The starting design is a nanobody that sits against the S1 motif domain of Bifidobacterium longum polyribonucleotide nucleotidyltransferase, using all three CDR loops and part of its framework.

Nanobody: QVQLVESGGGLVQAGGSLRLSCAASGYTLSDFIVGWFRQAPGKEREGVAAMLYDTGDTLYADSVKGRFTISRDKGKNTVYLQMDSLKPEDTATYYCAAISIFATSPEEFHWGQGTQVTVSS

Target: GETYNGKVVKTTSFGAFVNLTPGTDGLLHISQIRNLANGERIDAVEDVLKEGDTVEVIVQGVDDRGKISLAIP

Co-folded model of the target and the binder:
């Protein structure tokens, strides 16, 4: 598959923005954050991911402009 | 242009309830995360509740779990926040927010104008 070791550049309550390569960022949204916690209760995105963290992701979808959405492998 | 319009704020006694509404126009929310942020005077804006609109998957701030419920009416392109057991600490301007699952930065958030919620003791 097309997996990447991405860098978390910003977290919000809706998910984490992750940089894959220079100029290519995507959103790892809330359902995927819960999956990363393996079903454990989480209080905030920051309980699981922090800015600067490396996280393994795959490209879940691509829109008409080439913008990506991300998922946990 | 996409617009989000909040309503339902007001003054309520501690322990009371309010229901906020957020009506979206200009496009459908099927590929969006939609939810609520709040900001009290002198504090940073904080996330309250979020929902992946298509699936209904939700996430809540710990401070509101068990008291607040986010929901949607797809037929009206509208998102709701039911707020029960309100505390003075919940006093803030509440903002509806939406972002595409394909967004690349927080600059792509769409924001409503905000509605004031005041909880008196």
């Amino acid at each position: 598959g097309e997996t990447y070791n991405g860098k978390v550049v910003k977290t919000t309550s809706f998910g984490a923005f992750v940089n894959l390569t220079p100029g290519t960022d995507g959103l790892l949204h809330i359902s995927q954050i819960r999956n990363l916690a393996n079903g454990e209760r989480i209080d905030a995105v920051e309980d699981v991911l922090k800015e600067g963290d490396t996280v393994e992701v795959i490209v879940q979808g691509v829109d008409d402009r080439g913008k990506i959405s991300l998922a946990i492998p | 242009q996409v617009q989000l319009v909040e309503s339902g704020g007001g003054l309520v006694q501690a322990g009371g309830s309010l229901r906020l509404s957020c009506a979206a126009s200009g496009y459908t929310l099927s590929d969006f995360i939609v939810g609520w942020f709040r900001q009290a005077p002198g504090k940073e804006r904080e996330g309250v509740a979020a929902m992946l609109y298509d699936t209904g998957d939700t996430l809540y701030a710990d401070s509101v779990k068990g008291r607040f419920t986010i929901s949607r009416d797809k037929g009206k392109n509208t998102v709701y926040l039911q707020m029960d057991s309100l505390k003075p600490e919940d006093t803030a301007t509440y903002y509806c927010a939406a972002i595409s699952i394909f967004a690349t930065s927080p600059e792509e958030f769409h924001w409503g104008q905000g509605t004031q919620v005041t909880v008196s003791s």

Every structure and outcome here is a model's prediction, not an experimental measurement. Numbering is sequential along each chain and follows no antibody scheme.

The binder's Ile33, Phe37, Ala50 and Phe109 surround Phe14, a target loop residue. CDR3 lies across the target's strands, while CDR2 meets a helix around target Ser31. Each design mutates the baseline, the best design so far, and only improvements carry forward.

Problem: Does A50L improve complementarity with the target?

Solution: No, predicted binding worsens. In CDR2, leucine keeps alanine's contact with target Phe14 and adds Ile42. However, binder Asp57 and Ile99 lose their packing, and binder Lys65 loses a hydrogen bond to the target's backbone. The extra bulk may nudge the partners apart.

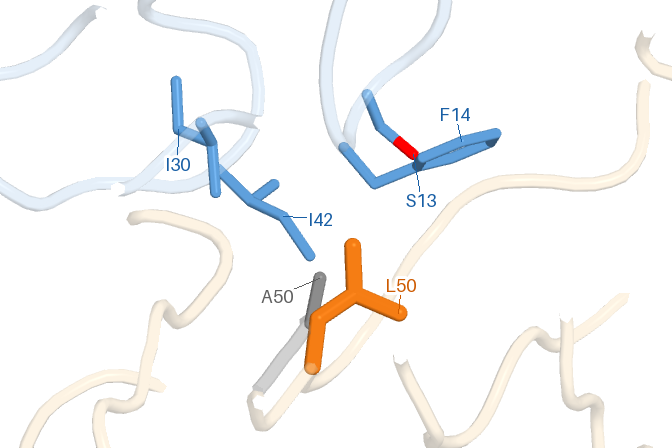
A50L beside target Phe14, Ile30 and Ile42, with the old side chain gray, the new one orange and target residues blue. Dashes in these pictures mark polar contacts in a single prediction; the text follows the consensus of the predictions, so the two can differ.

Problem: Is the F102Y design a tighter or looser binder than the baseline?

Solution: Neither; predicted affinity is about the same, so Phe102 stays. Both rings rest this CDR3 position against target Gly61 to Asp63 and Lys67 to Ser69. The added hydroxyl appears to contribute little.

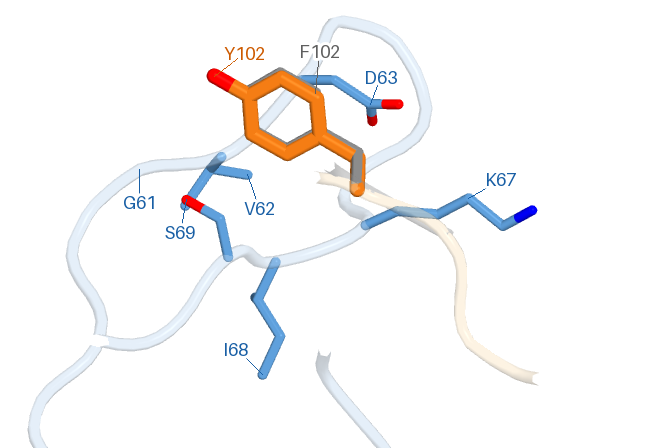
F102Y against target Gly61 to Asp63 and Lys67 to Ser69.

Problem: How does the P106G design bind compared with the baseline?

Solution: It is predicted to bind more weakly. Pro106 in CDR3 touches target Lys10 and Phe17, whereas the glycine design cannot be placed reliably. Glycine's flexibility may loosen the loop.

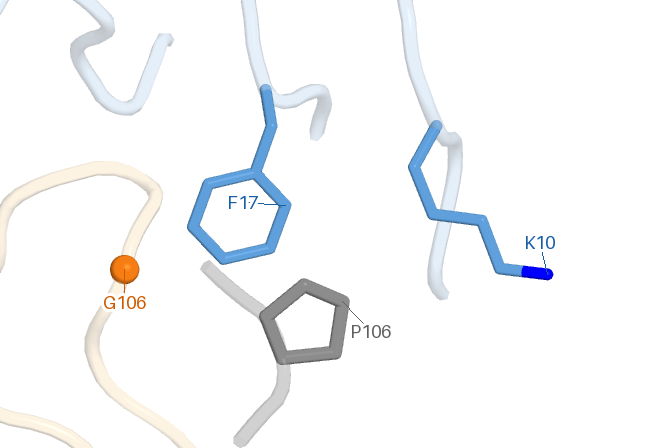
P106G overlaid on the earlier pose, near target Lys10 and Phe17.

Problem: Verdict on F102I?

Solution: Strongly detrimental, by prediction. Phenylalanine covers the target strands around Val62 and Ile68, but isoleucine leaves the binding mode uncertain. Since tyrosine is tolerated, this patch probably needs a flat ring, which a branched hydrophobic side chain cannot imitate.

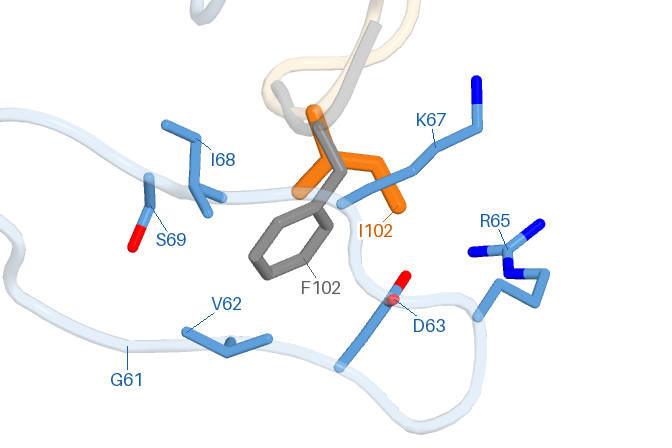
F102I near target Val62, Asp63, Lys67 and Ile68.

Problem: True or false: would G35I boost affinity?

Solution: False; computed affinity falls sharply. Gly35 in CDR1 only grazes target Phe14, and no dependable pose emerges with isoleucine. There may be no room for a bulky side chain here.

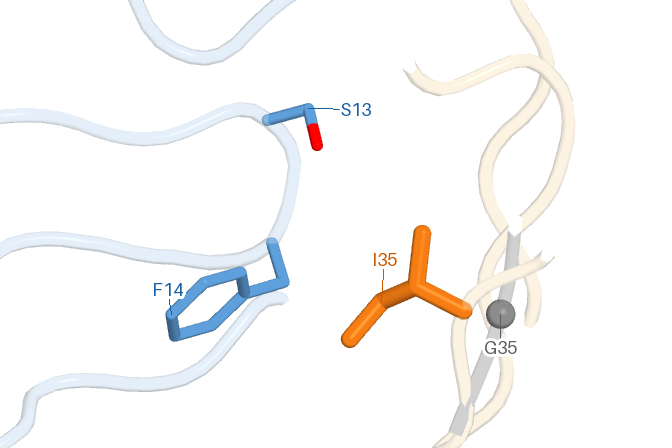
G35I beside target Ser13 and Phe14.

Problem: Does A103I improve the fit at the interface?

Solution: No, modelled binding is far worse. Ala103 in CDR3 lightly brushes target Phe17, Gly26 and Leu27. The isoleucine design has no clear placement, suggesting that light contact need not mean a cavity to fill.

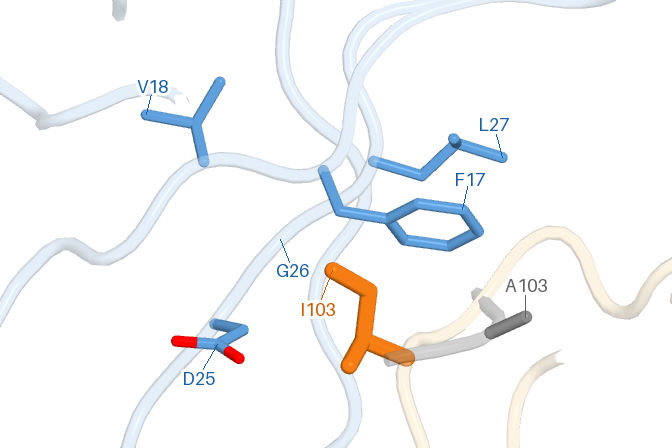
A103I near target Phe17, Gly26 and Leu27.

Problem: Do A50V, I99Y and F102T together make a tighter or looser binder?

Solution: Much looser, the model predicts. The original residues touch target Phe14, Phe17 and the strands around Ile68, respectively, while the new contacts are uncertain. Losing the binder's Phe102 ring is a plausible cause, given F102I, but the mutations cannot be separated.

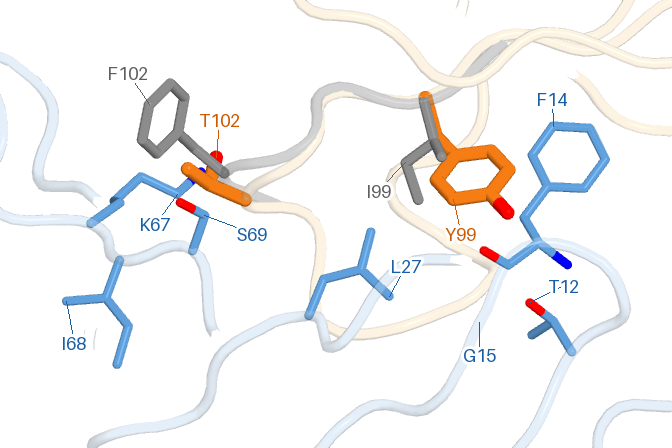
F102T and I99Y overlaid on the earlier pose, near target Phe14, Leu27 and Ile68.

Problem: How does the A103H design compare with the baseline?

Solution: It is expected to bind far more weakly. Alanine skims target Phe17 and Leu27, and histidine yields no trustworthy pose. A polar ring and a greasy branch both fare badly here, which points to size as the difficulty.

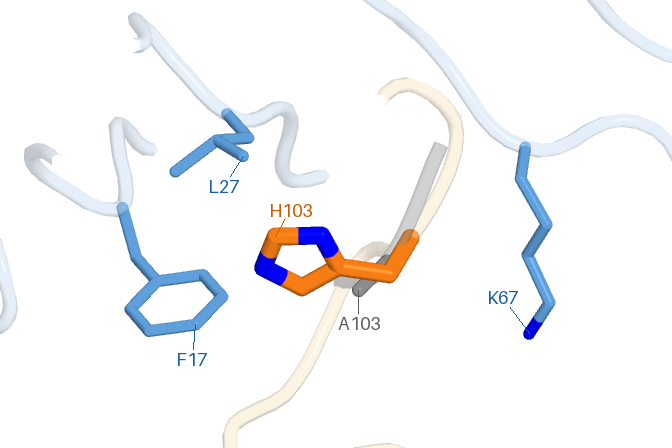
A103H near target Phe17, Leu27 and Lys67.

Problem: Verdict on I33V?

Solution: Beneficial in the model, so Val33 joins the baseline. This CDR1 residue keeps its contact with target Phe14 and gives up His29. Trimming a carbon may let its neighbors settle, although the contacts alone do not explain the gain.

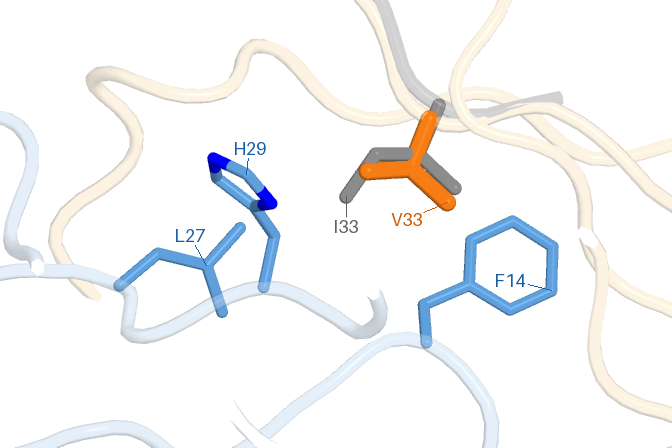
I33V beside target Phe14, Leu27 and His29.

Problem: True or false: would P106W raise affinity?

Solution: False; predicted affinity goes down. Tryptophan retains proline's contact with target Lys10 but trades Phe17 for Thr12. Its large ring may sit awkwardly against these strands.

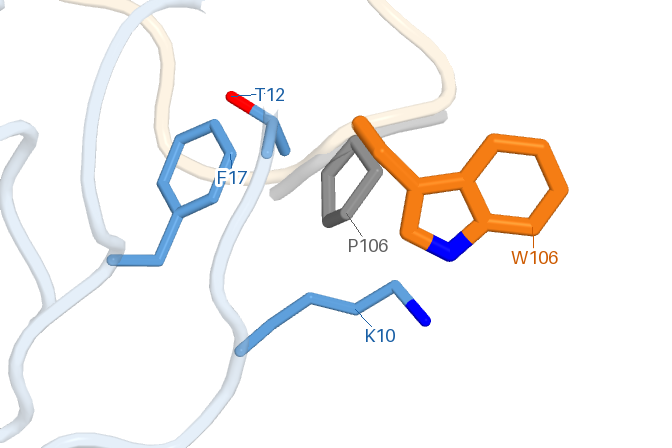
P106W near target Lys10, Thr12 and Phe17.

Problem: Does I99L improve complementarity?

Solution: Yes, predicted binding improves, and Leu99 is kept alongside Val33. In the current baseline, this CDR3 isoleucine touches target Phe14 and Phe17. Leucine holds both and reaches Leu27, while binder Ala103 settles against target Phe17. Moving the branch farther from the backbone seems to suit this hydrophobic patch without adding volume.

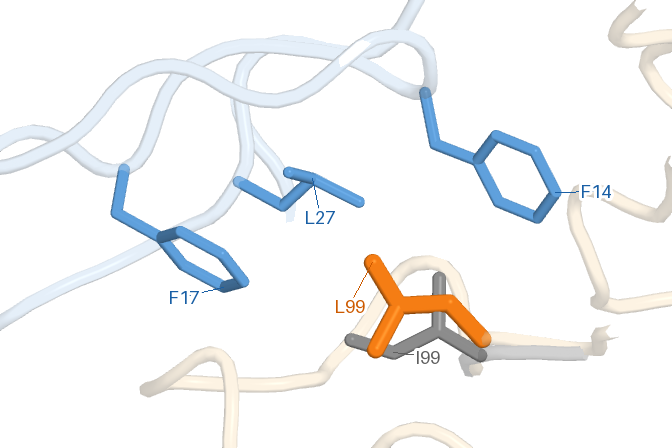
I99L among target Phe14, Phe17 and Leu27.

Problem: Is the P106A design tighter or looser than the baseline?

Solution: Neither; computed affinity roughly matches, and proline stays. Alanine keeps target Lys10 and loses Phe17, so neither that lost contact nor proline's ring appears essential.

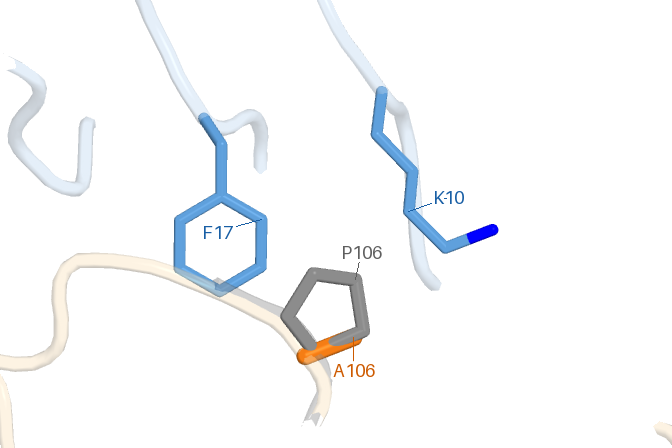
P106A beside target Lys10 and Phe17.

Problem: How does a design with V34E, A50M and A103F compare with the baseline?

Solution: Its predicted binding is far weaker, with no reliable pose. Beforehand, binder Val34 grazes target Phe14, binder Ala50 meets Phe14 and Ile30, and binder Ala103 meets Phe17. Crowding or the new charge could be responsible, but no single mutation can be blamed.

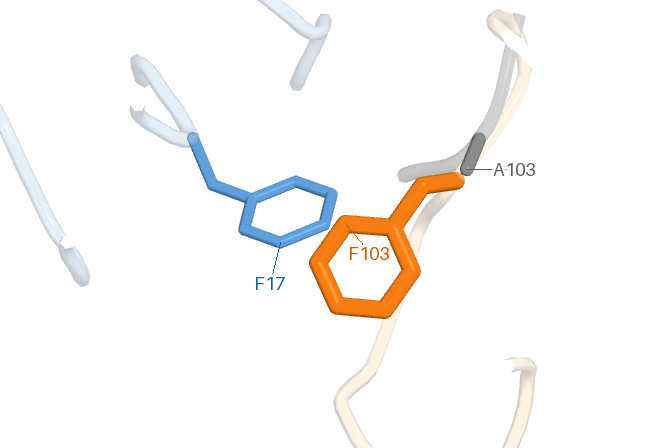
A103F overlaid on the earlier pose, beside target Phe17.

Problem: Verdict on L59M?

Solution: Neutral, by prediction, so Leu59 remains in CDR2. Both side chains touch target Ile30, Ile42 and Ala44, a patch that apparently accepts either of these similarly sized hydrophobic residues.

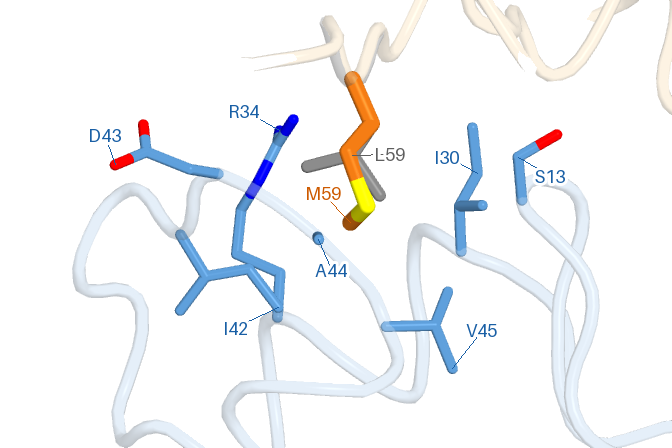
L59M near target Ile30, Ile42 and Ala44.

Problem: True or false: would A50F strengthen binding?

Solution: False; modelled affinity drops steeply. Alanine fits against target Phe14 and Ile30, while the phenylalanine design finds no convincing orientation. As with leucine, the space seems too small.

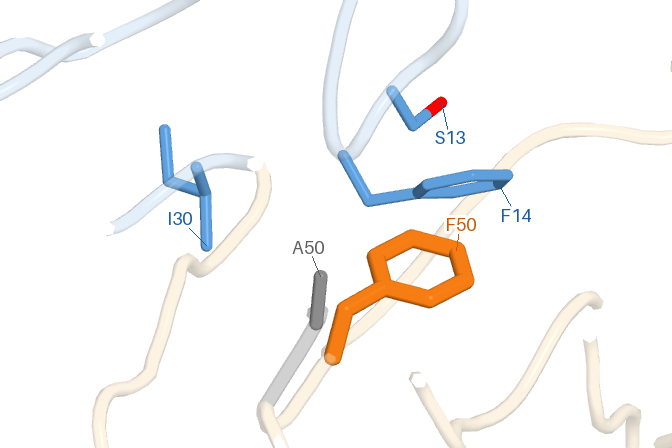
A50F beside target Ser13, Phe14 and Ile30.

Problem: Does P106F make the surfaces more complementary?

Solution: No, predicted binding worsens greatly. Phenylalanine keeps target Lys10 and loses Phe17, just as the tolerated alanine does, so the contacts cannot explain the drop. Together with tryptophan, it suggests that aromatic bulk fits poorly here.

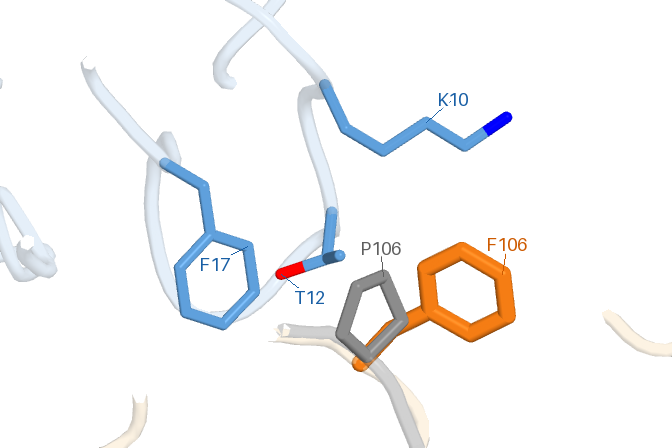
P106F near target Lys10, Thr12 and Phe17.

Problem: Is the L99W design a tighter or looser binder?

Solution: Far looser, according to the model. Leucine nestles among target Phe14, Phe17 and Leu27, but tryptophan leaves the pose unresolved. Its rigid double ring probably overfills the pocket.

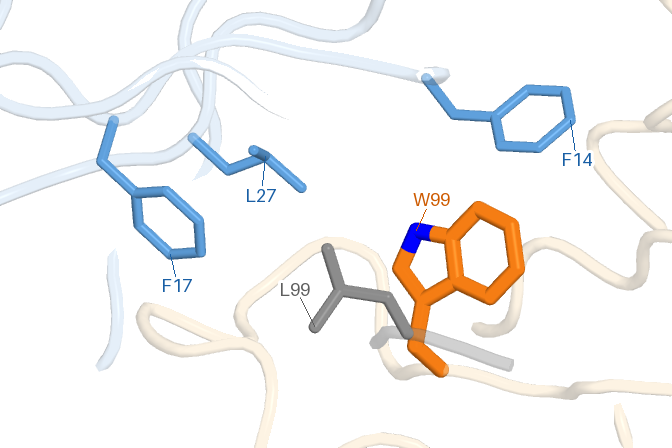
L99W among target Phe14, Phe17 and Leu27.

Problem: How does the A50E design bind relative to the baseline?

Solution: It is predicted to bind much more weakly. Glutamate still touches target Phe14 and Ile30, and binder Thr104 even gains a contact with target Lys67. The likely cost is burying a charge in a cramped, oily site, where it loses water and gains no partner.

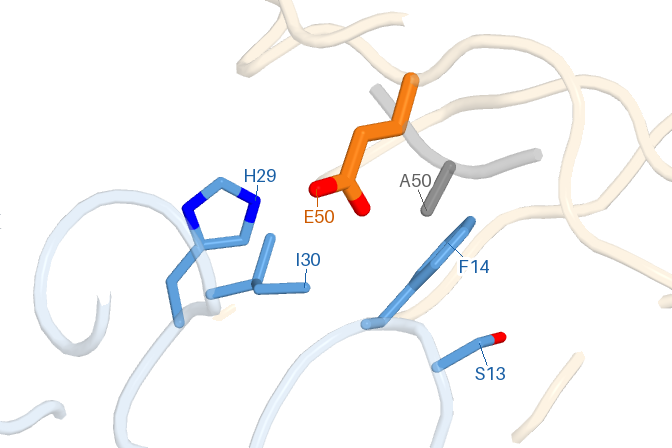
A50E near target Phe14, His29 and Ile30.

Problem: Verdict on D31N, Y53W and T104S together?

Solution: Predicted to be beneficial, and all three are kept. Binder positions 31 in CDR1 and 53 in CDR2 make no lasting target contact before or after. In CDR3, serine preserves threonine's packing against target Asp25 and adds a hydrogen bond to Lys67. That bond may help, but no design isolates it.

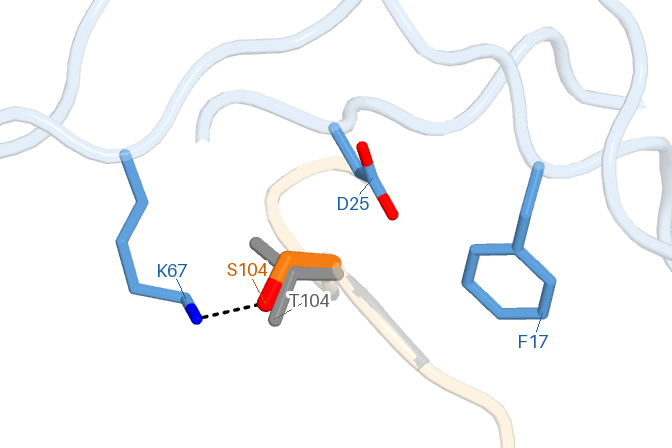
T104S near target Phe17, Asp25 and Lys67.

The best design overall carries D31N, I33V, Y53W, I99L and T104S. It is predicted to bind far better than the start, with a confidently modelled interface.

Final sequence: QVQLVESGGGLVQAGGSLRLSCAASGYTLSNFVVGWFRQAPGKEREGVAAMLWDTGDTLYADSVKGRFTISRDKGKNTVYLQMDSLKPEDTATYYCAALSIFASSPEEFHWGQGTQVTVSS

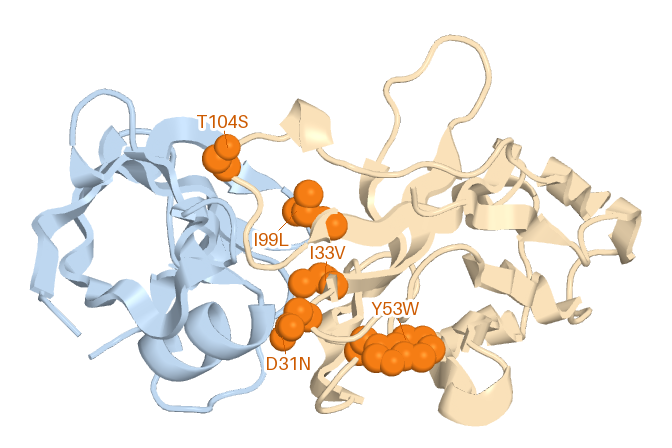
The final complex, with the target pale blue, the binder pale orange and the mutated side chains as orange spheres.

The predictions favor a close hydrophobic fit around target Phe14, supplied by binder Val33, Phe37, Ala50, Leu99 and Phe109. Leucine suits binder position 99, where it also reaches target Phe17 and Leu27. Binder position 102 wants an aromatic ring, phenylalanine or tyrosine, and position 59 accepts leucine or methionine. Polar contacts complete the modelled interface: binder Ser104 and Glu108 engage target Lys67, binder Lys65 pairs with target Asp43, and the backbone of binder Thr58 hydrogen bonds to target Arg34.

The predictions also favor keeping the binder's small residues small: glycine at 35, alanine at 50 and 103, and proline or alanine at 106. They argue against bulk at those sites, a negative charge at 50, glycine at 106 and tryptophan at 99. At this interface, subtle changes of shape fare better than larger side chains.